Mutations in a nanobody designed against a putative thioesterase

The target is a putative thioesterase from Eubacteriales, and the sequence shown may be one domain of it.

Target: MSKWYHEKHIVEFNECDPSKTVYNSKYFVWFENSRFAIAEQVQLSSYVEKIAREQGDSIIFPVLEAECKFLLPIPMGTHLILRTKLEKPKAAKLVFKHIATGEFDGKEYAVATTTVGVLSAKNGLHMSLDDNFKKLINDYLES

Starting nanobody, numbered sequentially along the chain: DVQLQASGGGSVQAGGSLRLSCVASQNVSNFKSTGWYRQVPGSQRERVALIMRSNIMYAGSVEGRFTISRDNAKNSIYLQMNNLKPEDSAVYYCRAFLGPFYWGQGTQVTVSS

Predicted structure:
């Protein structure tokens, strides 16, 4: 069973262009906020702090790729359900799937994927996830 | 930079209540997330309660007993702690996330049996 993070969002005036539909850049802000919420639930900051303390290494999580399919324009005032899931990692990448749907109309407005890497100051861009990191992710996914 | 000042800690008997406050140096509505963590000496800080834009989450051990809230007009975040247990004794820290993380100074909570 996939673990989905859900967030409600009402489209505001300042998110829309003159056609009264959402600027495409604003979708990525919503997706980023959802990824940060998942990162908080996973407790990634605790992992980073532990690696710094125990190994003297600095770990960051750069976005490597982001794509969004804009299926329908989103009008101002639309009540959205934003759904994001972290896929079980197969490599040293964190893949997030995003779906934006209308809360009341059920329309699928957008689907997106964000791929996030693991960058170590000592070892460079990720080759594989360590066992502690895998456990942290799996504990989140199974909870 | 964000400055956070936590207060409201103290000593209380089991079953009692305390209300923690955290005053921020800027508008708390701008935070991507904010909340409370706690730490017992020799352990990592553990998450107690978070406000994540439109969602609130609690640690399972405090759910139903603790309530997090915010007051945007006062730039404040609160933790109402009811039915306190000795296991809740810790230093409590408020935290703000804007991209960087900012921590308040701790406030000691001590629950005696």
């Amino acid at each position: 069973m996939s673990k989905w993070y859900h967030e409600k969002h009402i489209v505001e005036f300042n998110e829309c262009d003159p056609s009264k539909t959402v600027y495409n850049s604003k979708y990525f802000v919503w997706f980023e906020n959802s990824r940060f919420a998942i990162a908080e639930q996973v407790q990634l900051s605790s992992y980073v702090e532990k690696i710094a303390r125990e190994q003297g290494d600095s770990i960051i999580f750069p976005v490597l790729e982001a794509e969004c399919k804009f299926l329908l324009p989103i009008p101002m005032g639309t009540h959205l359900i934003l759904r994001t899931k972290l896929e079980k990692p197969k490599a040293a990448k964190l893949v997030f799937k995003h779906i934006a749907t209308g809360e009341f109309d059920g329309k699928e407005y957008a689907v997106a994927t964000t791929t996030v890497g693991v960058l170590s100051a000592k070892n460079g861009l990720h080759m594989s996830l360590d066992d502690n990191f895998k456990k942290l992710i799996n504990d989140y996914l199974e909870s | 930079d964000v400055q956070l000042q936590a207060s409201g800690g103290g000593s209380v008997q089991a079953g009692g209540s305390l209300r923690l406050s955290c005053v921020a140096s800027q508008n708390v509505s701008n935070f991507k997330s904010t909340g409370w963590y706690r730490q017992v000496p020799g352990s990592q800080r553990e998450r107690v309660a978070l406000i994540m834009r439109s969602n609130i989450m609690y640690a399972g051990s405090v759910e139903g007993r603790f309530t997090i809230s915010r007051d945007n007009a006062k730039n404040s975040i609160y933790l109402q702690m009811n039915n306190l247990k000795p296991e809740d004794s810790a230093v409590y820290y408020c935290r703000a996330f804007l991209g960087p993380f900012y921590w308040g100074q701790g406030t000691q909570v001590t629950v005696s049996s």

All structures and outcomes here are computed, so each verdict reflects a predicted interface score and no measured affinity.

Trial 1 makes F101H in the binder's CDR3. The starting design cannot be placed reliably on the target, so Phe101 has no known partners. The mutant is inferior by the score and is dropped. Histidine offers a smaller, more polar ring, but the placement stays uncertain and no contact can explain the decline.

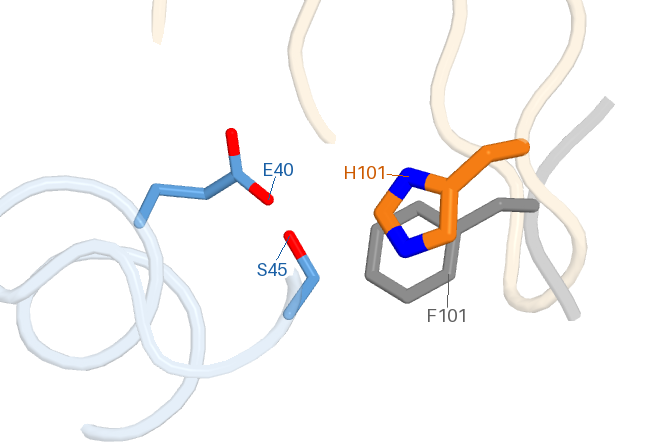
F101H near target Glu40 and Ser45, with the old side chain gray, the new one orange and target residues blue, as in every close-up. Dashes in these pictures mark polar contacts in a single prediction; the discussion ignores those that don't recur across predictions.

Trial 2 tries the same exchange elsewhere in CDR3, F97H, where the original ring likewise has no assignable contacts. By the score, it is inferior to the starting design, which is retained. The binding mode remains unresolved, leaving the cause open.

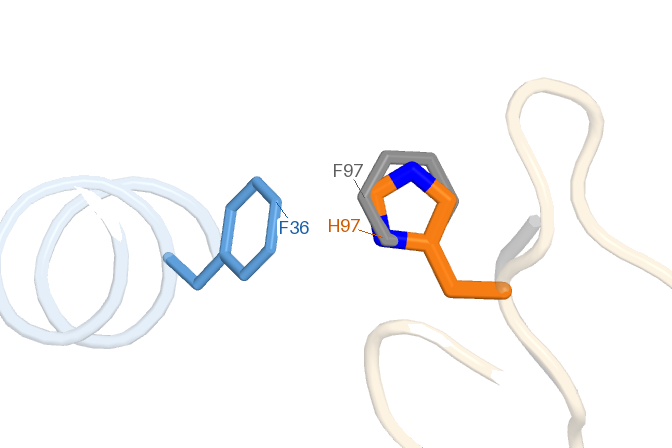
F97H near target Phe36, with the old binder superposed on the new pose.

Trial 3 combines L50F and N55K in CDR2, at two residues whose partners are also unknown. The pair proves inferior by the score and is discarded. One mutation adds aromatic bulk and the other a positive charge, but the model is still too uncertain to implicate either.

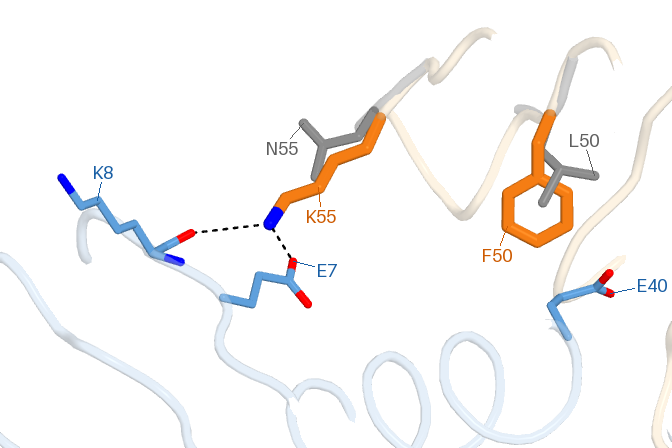
L50F and N55K near target Glu7, Lys8 and Glu40, with the old binder superposed on the new pose.

Trial 4 makes R53T in CDR2, replacing a long, charged side chain of undetermined contacts with a short, neutral one. The result is inferior by the score, and Arg53 stays. Again there is no dependable complex from which to read a reason.

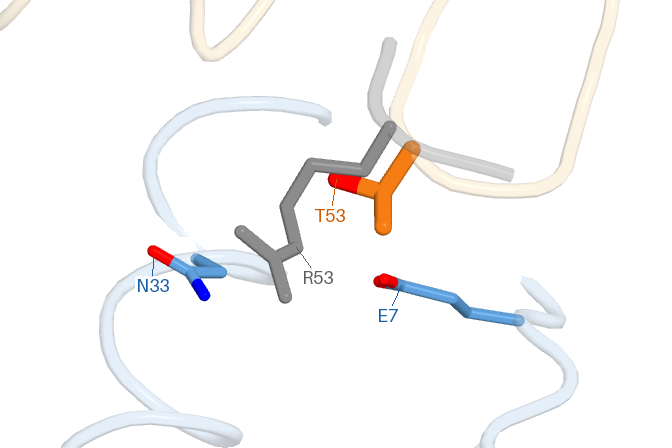
R53T near target Glu7 and Asn33.

Trial 5 makes R95H at the base of CDR3, where the arginine has no established partner. This design is far superior by the score and becomes the best design so far. The nanobody now takes up a well-defined position, with His95 hydrogen bonded to Glu40 on a target helix. A compact ring may let the binder settle against this helix more easily than a long, flexible arginine does, while still giving the carboxylate a polar partner.

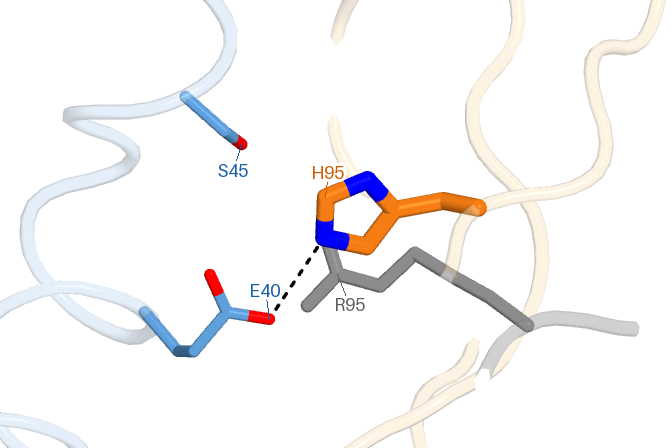
R95H near target Glu40 and Ser45.

Trial 6 adds K32R in CDR1 and F101Y in CDR3 to the His95 design. Beforehand, Lys32 rests against target Phe36, and Phe101 against target Ser45. Together the mutations are superior by the score, and both are carried forward. Arg32 keeps the Phe36 contact and adds a hydrogen bond to target Asn33, while Tyr101 touches target Val48 as well as Ser45. Binder Ser54 also gains a hydrogen bond to target Tyr5. Each mutation plausibly extends a contact while preserving its chemistry, though their contributions cannot be separated.

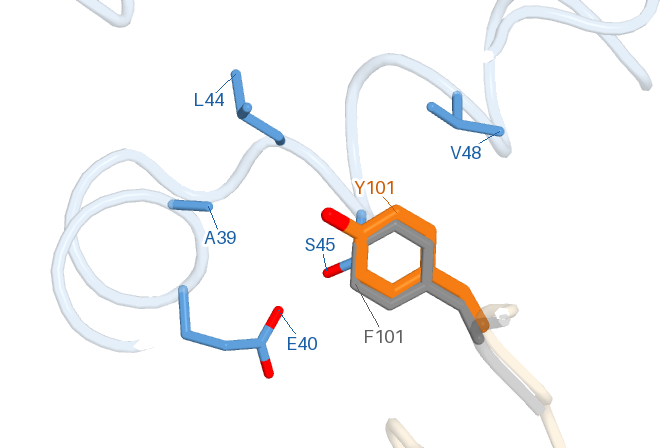
F101Y near target Glu40, Leu44, Ser45 and Val48.

Trial 7 makes R53H. In the best design so far, binder Arg53 forms a salt bridge with Glu7, on a target strand, and lies against target Asn33. Histidine is inferior by the score and is not kept. It only grazes those two residues, and the bond from binder Ser54 to target Tyr5 disappears, although His95 gains packing against target Glu40. The shorter, mostly neutral side chain probably lacks the reach and charge to hold CDR2 to the strand.

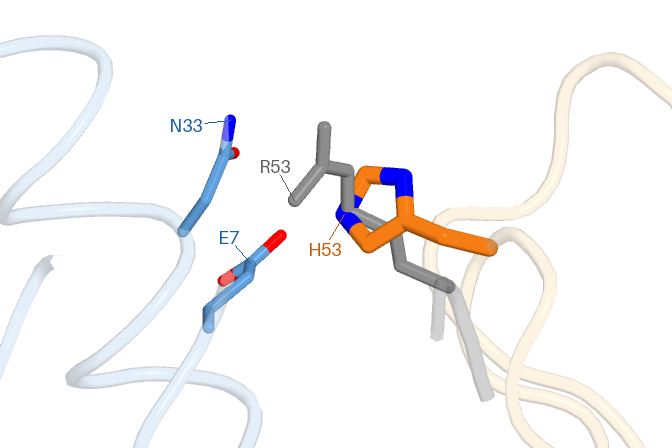
R53H near target Glu7 and Asn33.

Trial 8 pairs S33H in CDR1 with R53L. Binder Ser33 hydrogen bonds to target Glu40, and Arg53 contacts target Glu7 and Asn33. The score rates this combination far inferior, and it is dropped. His33 presses against target Phe36 and Glu40 without the hydrogen bond, and binder Phe97 loses touch with Glu40. Leu53 still meets target Asn33 but cannot form a salt bridge. Crowding at the helix and the missing charge beside Glu7 could both contribute.

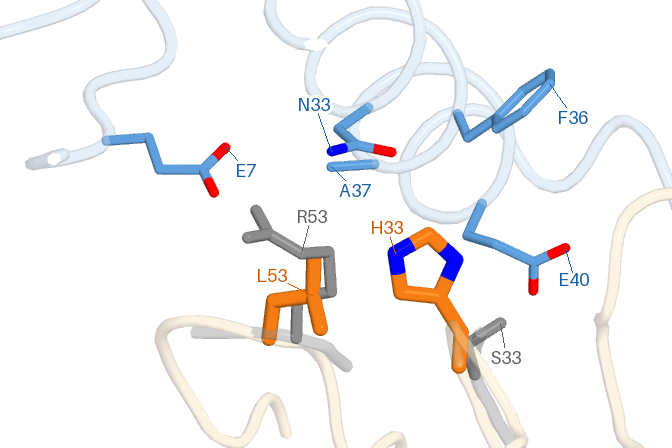
S33H and R53L near target Glu7, Asn33, Phe36 and Glu40.

Trial 9 makes R32Y together with M57F in CDR2. Binder Arg32 bonds to target Asn33 and rests on Phe36, while Met57 lies against target Gln41. The double mutant is far inferior by the score, so neither change is kept. It can no longer be positioned with confidence. Two rigid rings may fit poorly where flexible chains lay, and a positive charge is lost too, but the result does not single out either site.

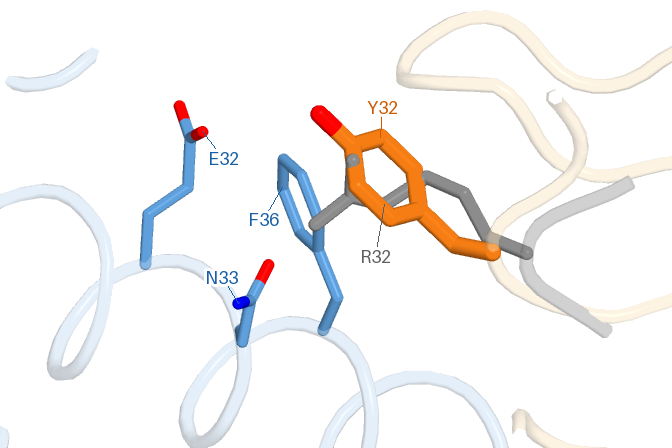
R32Y near target Glu32, Asn33 and Phe36.

Trial 10 makes F97L, at a CDR3 residue in contact with target Phe36 and Glu40. By the score the two designs are roughly equivalent, and Phe97 is retained. Leucine touches the same two residues, and binder Ser33 adds packing against Glu40. This suggests that hydrophobic bulk is sufficient here and that an aromatic ring is optional.

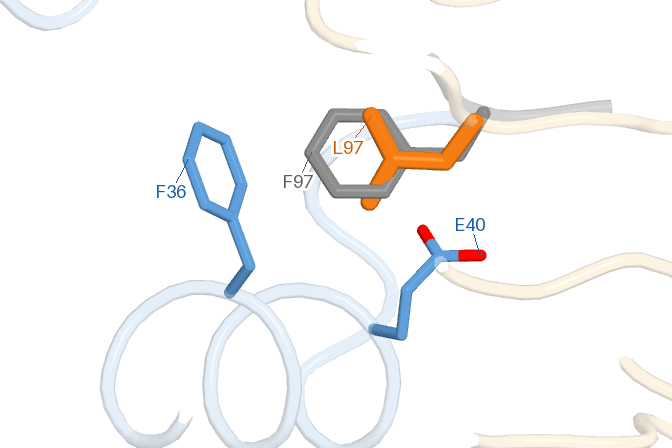
F97L near target Phe36 and Glu40.

Trial 11 combines R53Y with Y101S. Binder Arg53 pairs with target Glu7 and touches Asn33, and Tyr101 covers target Ser45 and Val48. The outcome is far inferior by the score, and both mutations are discarded. The model loses its defined binding mode. Removing a salt bridge on one side of the interface and a packing ring on the other may loosen two anchors at once, in unknown proportions.

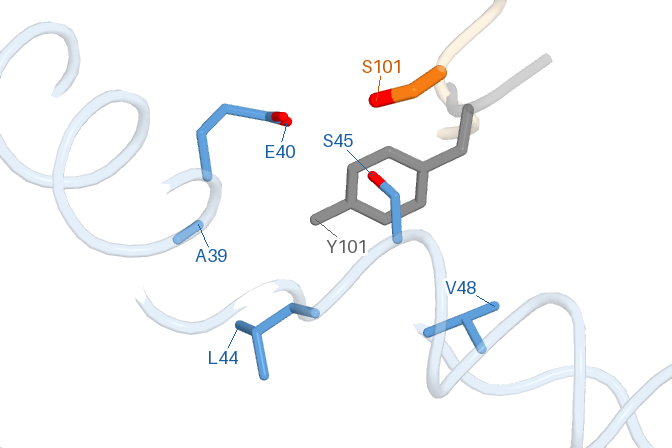
Y101S near target Glu40, Leu44, Ser45 and Val48.

Trial 12 makes S33N alone, replacing the binder hydroxyl that bonds to target Glu40. Asparagine comes out far inferior by the score and is not adopted. It touches Glu40 without bonding to it, and the surrounding contacts shift. Binder Tyr37 gains a hydrogen bond to Glu40, Ser54 switches from target Tyr5 to Glu7, and Asn55 bonds to Tyr5. However, Arg53 loses its salt bridge and Phe97 its contact with Glu40. The longer side chain seems to disturb the fit, at a cost the new hydrogen bonds do not repay.

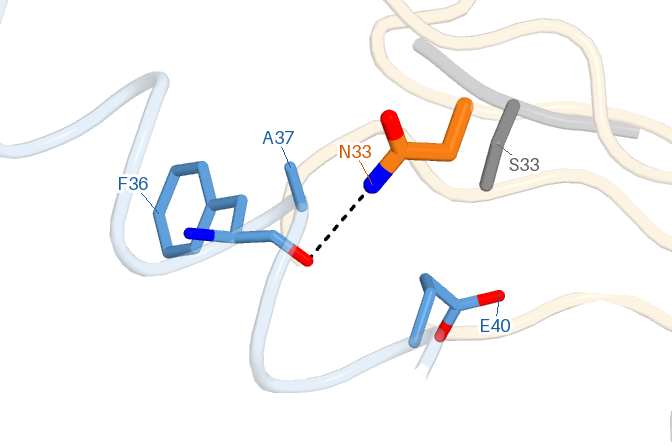
S33N near target Phe36, Ala37 and Glu40.

Trial 13 makes Y101R, changing the binder ring that lies on target Ser45 and Val48. This mutant is far inferior by the score, and Tyr101 stays. No reliable placement survives. A flexible, charged side chain is probably a poor substitute for a broad ring on this partly nonpolar patch, which would also fit the earlier setbacks with the more polar histidine and serine.

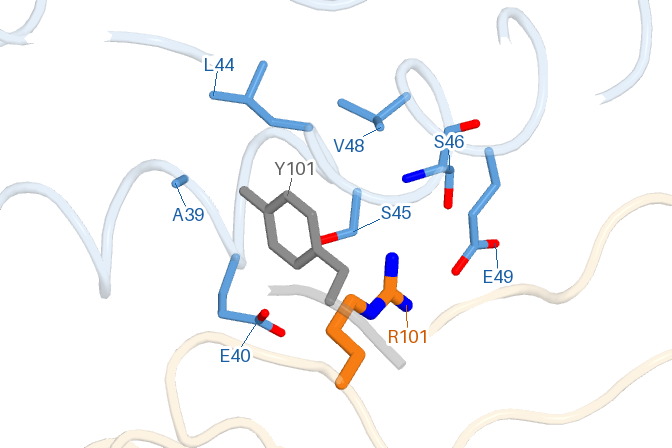
Y101R near target Glu40, Ser45, Val48 and Glu49.

Trial 14 combines M57I with the reversion H95R. In the best design so far, binder Met57 touches target Gln41, and His95 now rests on target Ser45 and hydrogen bonds to it. The pair is inferior by the score and is set aside. Ile57 keeps the Gln41 contact, while Arg95 bonds to Ser45 and forms a salt bridge with target Glu40, against which binder Ser33 and Met52 also pack. Yet three framework hydrogen bonds vanish: binder Tyr37 to target Ser45, binder Gln44 to target Asn132, and the backbone of binder Arg45 to target Ser46. Arginine may gain its salt bridge at the expense of the framework's fit, consistent with trial 5, although Ile57 could share the responsibility.

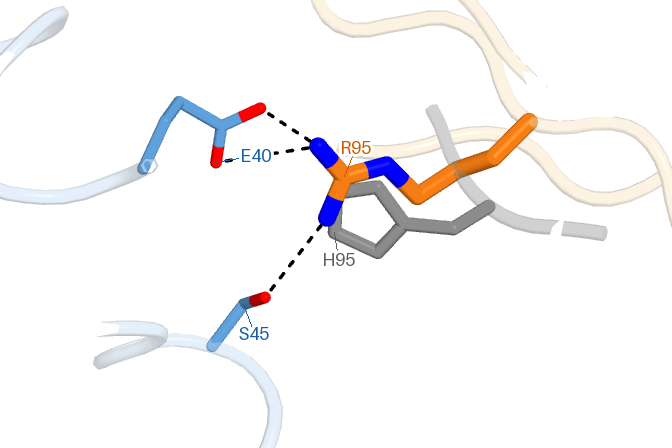
H95R near target Glu40 and Ser45.

Trial 15 makes S33T and M57D, where binder Ser33 bonds to target Glu40 and Met57 lies against target Gln41. The score ranks this design superior, and both mutations are kept. Asp57 stays against Gln41 and adds a hydrogen bond, as suits a carboxylate facing an amide. Thr33 packs against Glu40 without bonding to it, while binder Tyr37 bonds to both its side chain and backbone, and Met52 reaches target Tyr5. Binder Arg32 loses its bond to target Asn33, and Arg47 loses its Glu40 backbone bond and Gln41 contact. Threonine may be compact enough to fit where asparagine and histidine were unfavorable, but the gain cannot be assigned to either mutation alone.

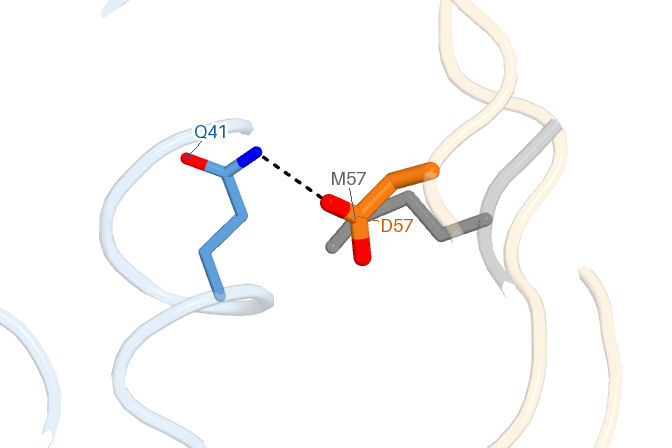
M57D near target Gln41.

The design from trial 15 is the best overall. It carries K32R, S33T, M57D, R95H and F101Y, has a confidently modelled interface, and is far superior to the start by the score.

Final nanobody: DVQLQASGGGSVQAGGSLRLSCVASQNVSNFRTTGWYRQVPGSQRERVALIMRSNIDYAGSVEGRFTISRDNAKNSIYLQMNNLKPEDSAVYYCHAFLGPYYWGQGTQVTVSS

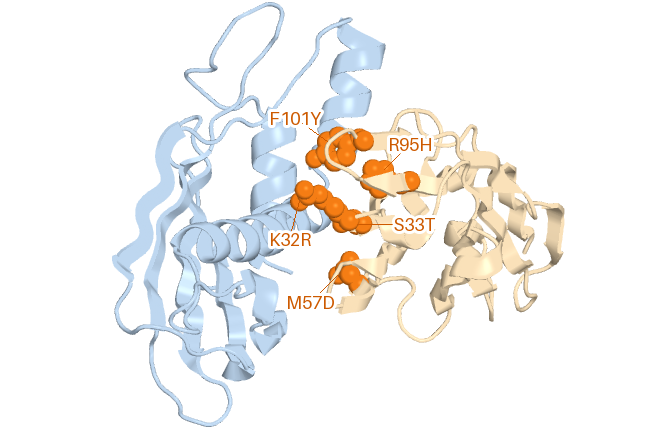
The final complex, with the target pale blue, the binder pale orange and the side chains that differ from the start as orange spheres.

The predictions favor a binder that surrounds target Glu40 with compact side chains. Histidine at binder position 95, the only single mutation to bring a gain, joins Tyr37 in hydrogen bonding to this glutamate, while Leu50 and a small serine or threonine at position 33 complete the site. Nearby, target Phe36 suits a hydrophobic residue at position 97, either phenylalanine or leucine. Toward the edges, the models favor matched polar groups: binder Arg53 for target Glu7, binder Arg32 for target Glu32, with which it forms a salt bridge in the final model, and binder Asp57 for target Gln41. The support for Arg32 and Asp57 comes only from paired mutations.

The models also favor a large aromatic ring at binder position 101 against target Ser45 and Val48, and a closely seated framework, with binder Gln44 bonding to target Asn132, Arg45 pairing with target Glu49, and Trp103 packing on target Ser45 and Glu49. They disfavor removing the charge at position 53, placing asparagine or histidine at 33, putting small or charged residues at 101, and introducing rings at 32 and 57 together. Arginine at 95 is also disfavored even when it reaches Glu40, so a new salt bridge is best judged alongside the contacts that are lost when it forms.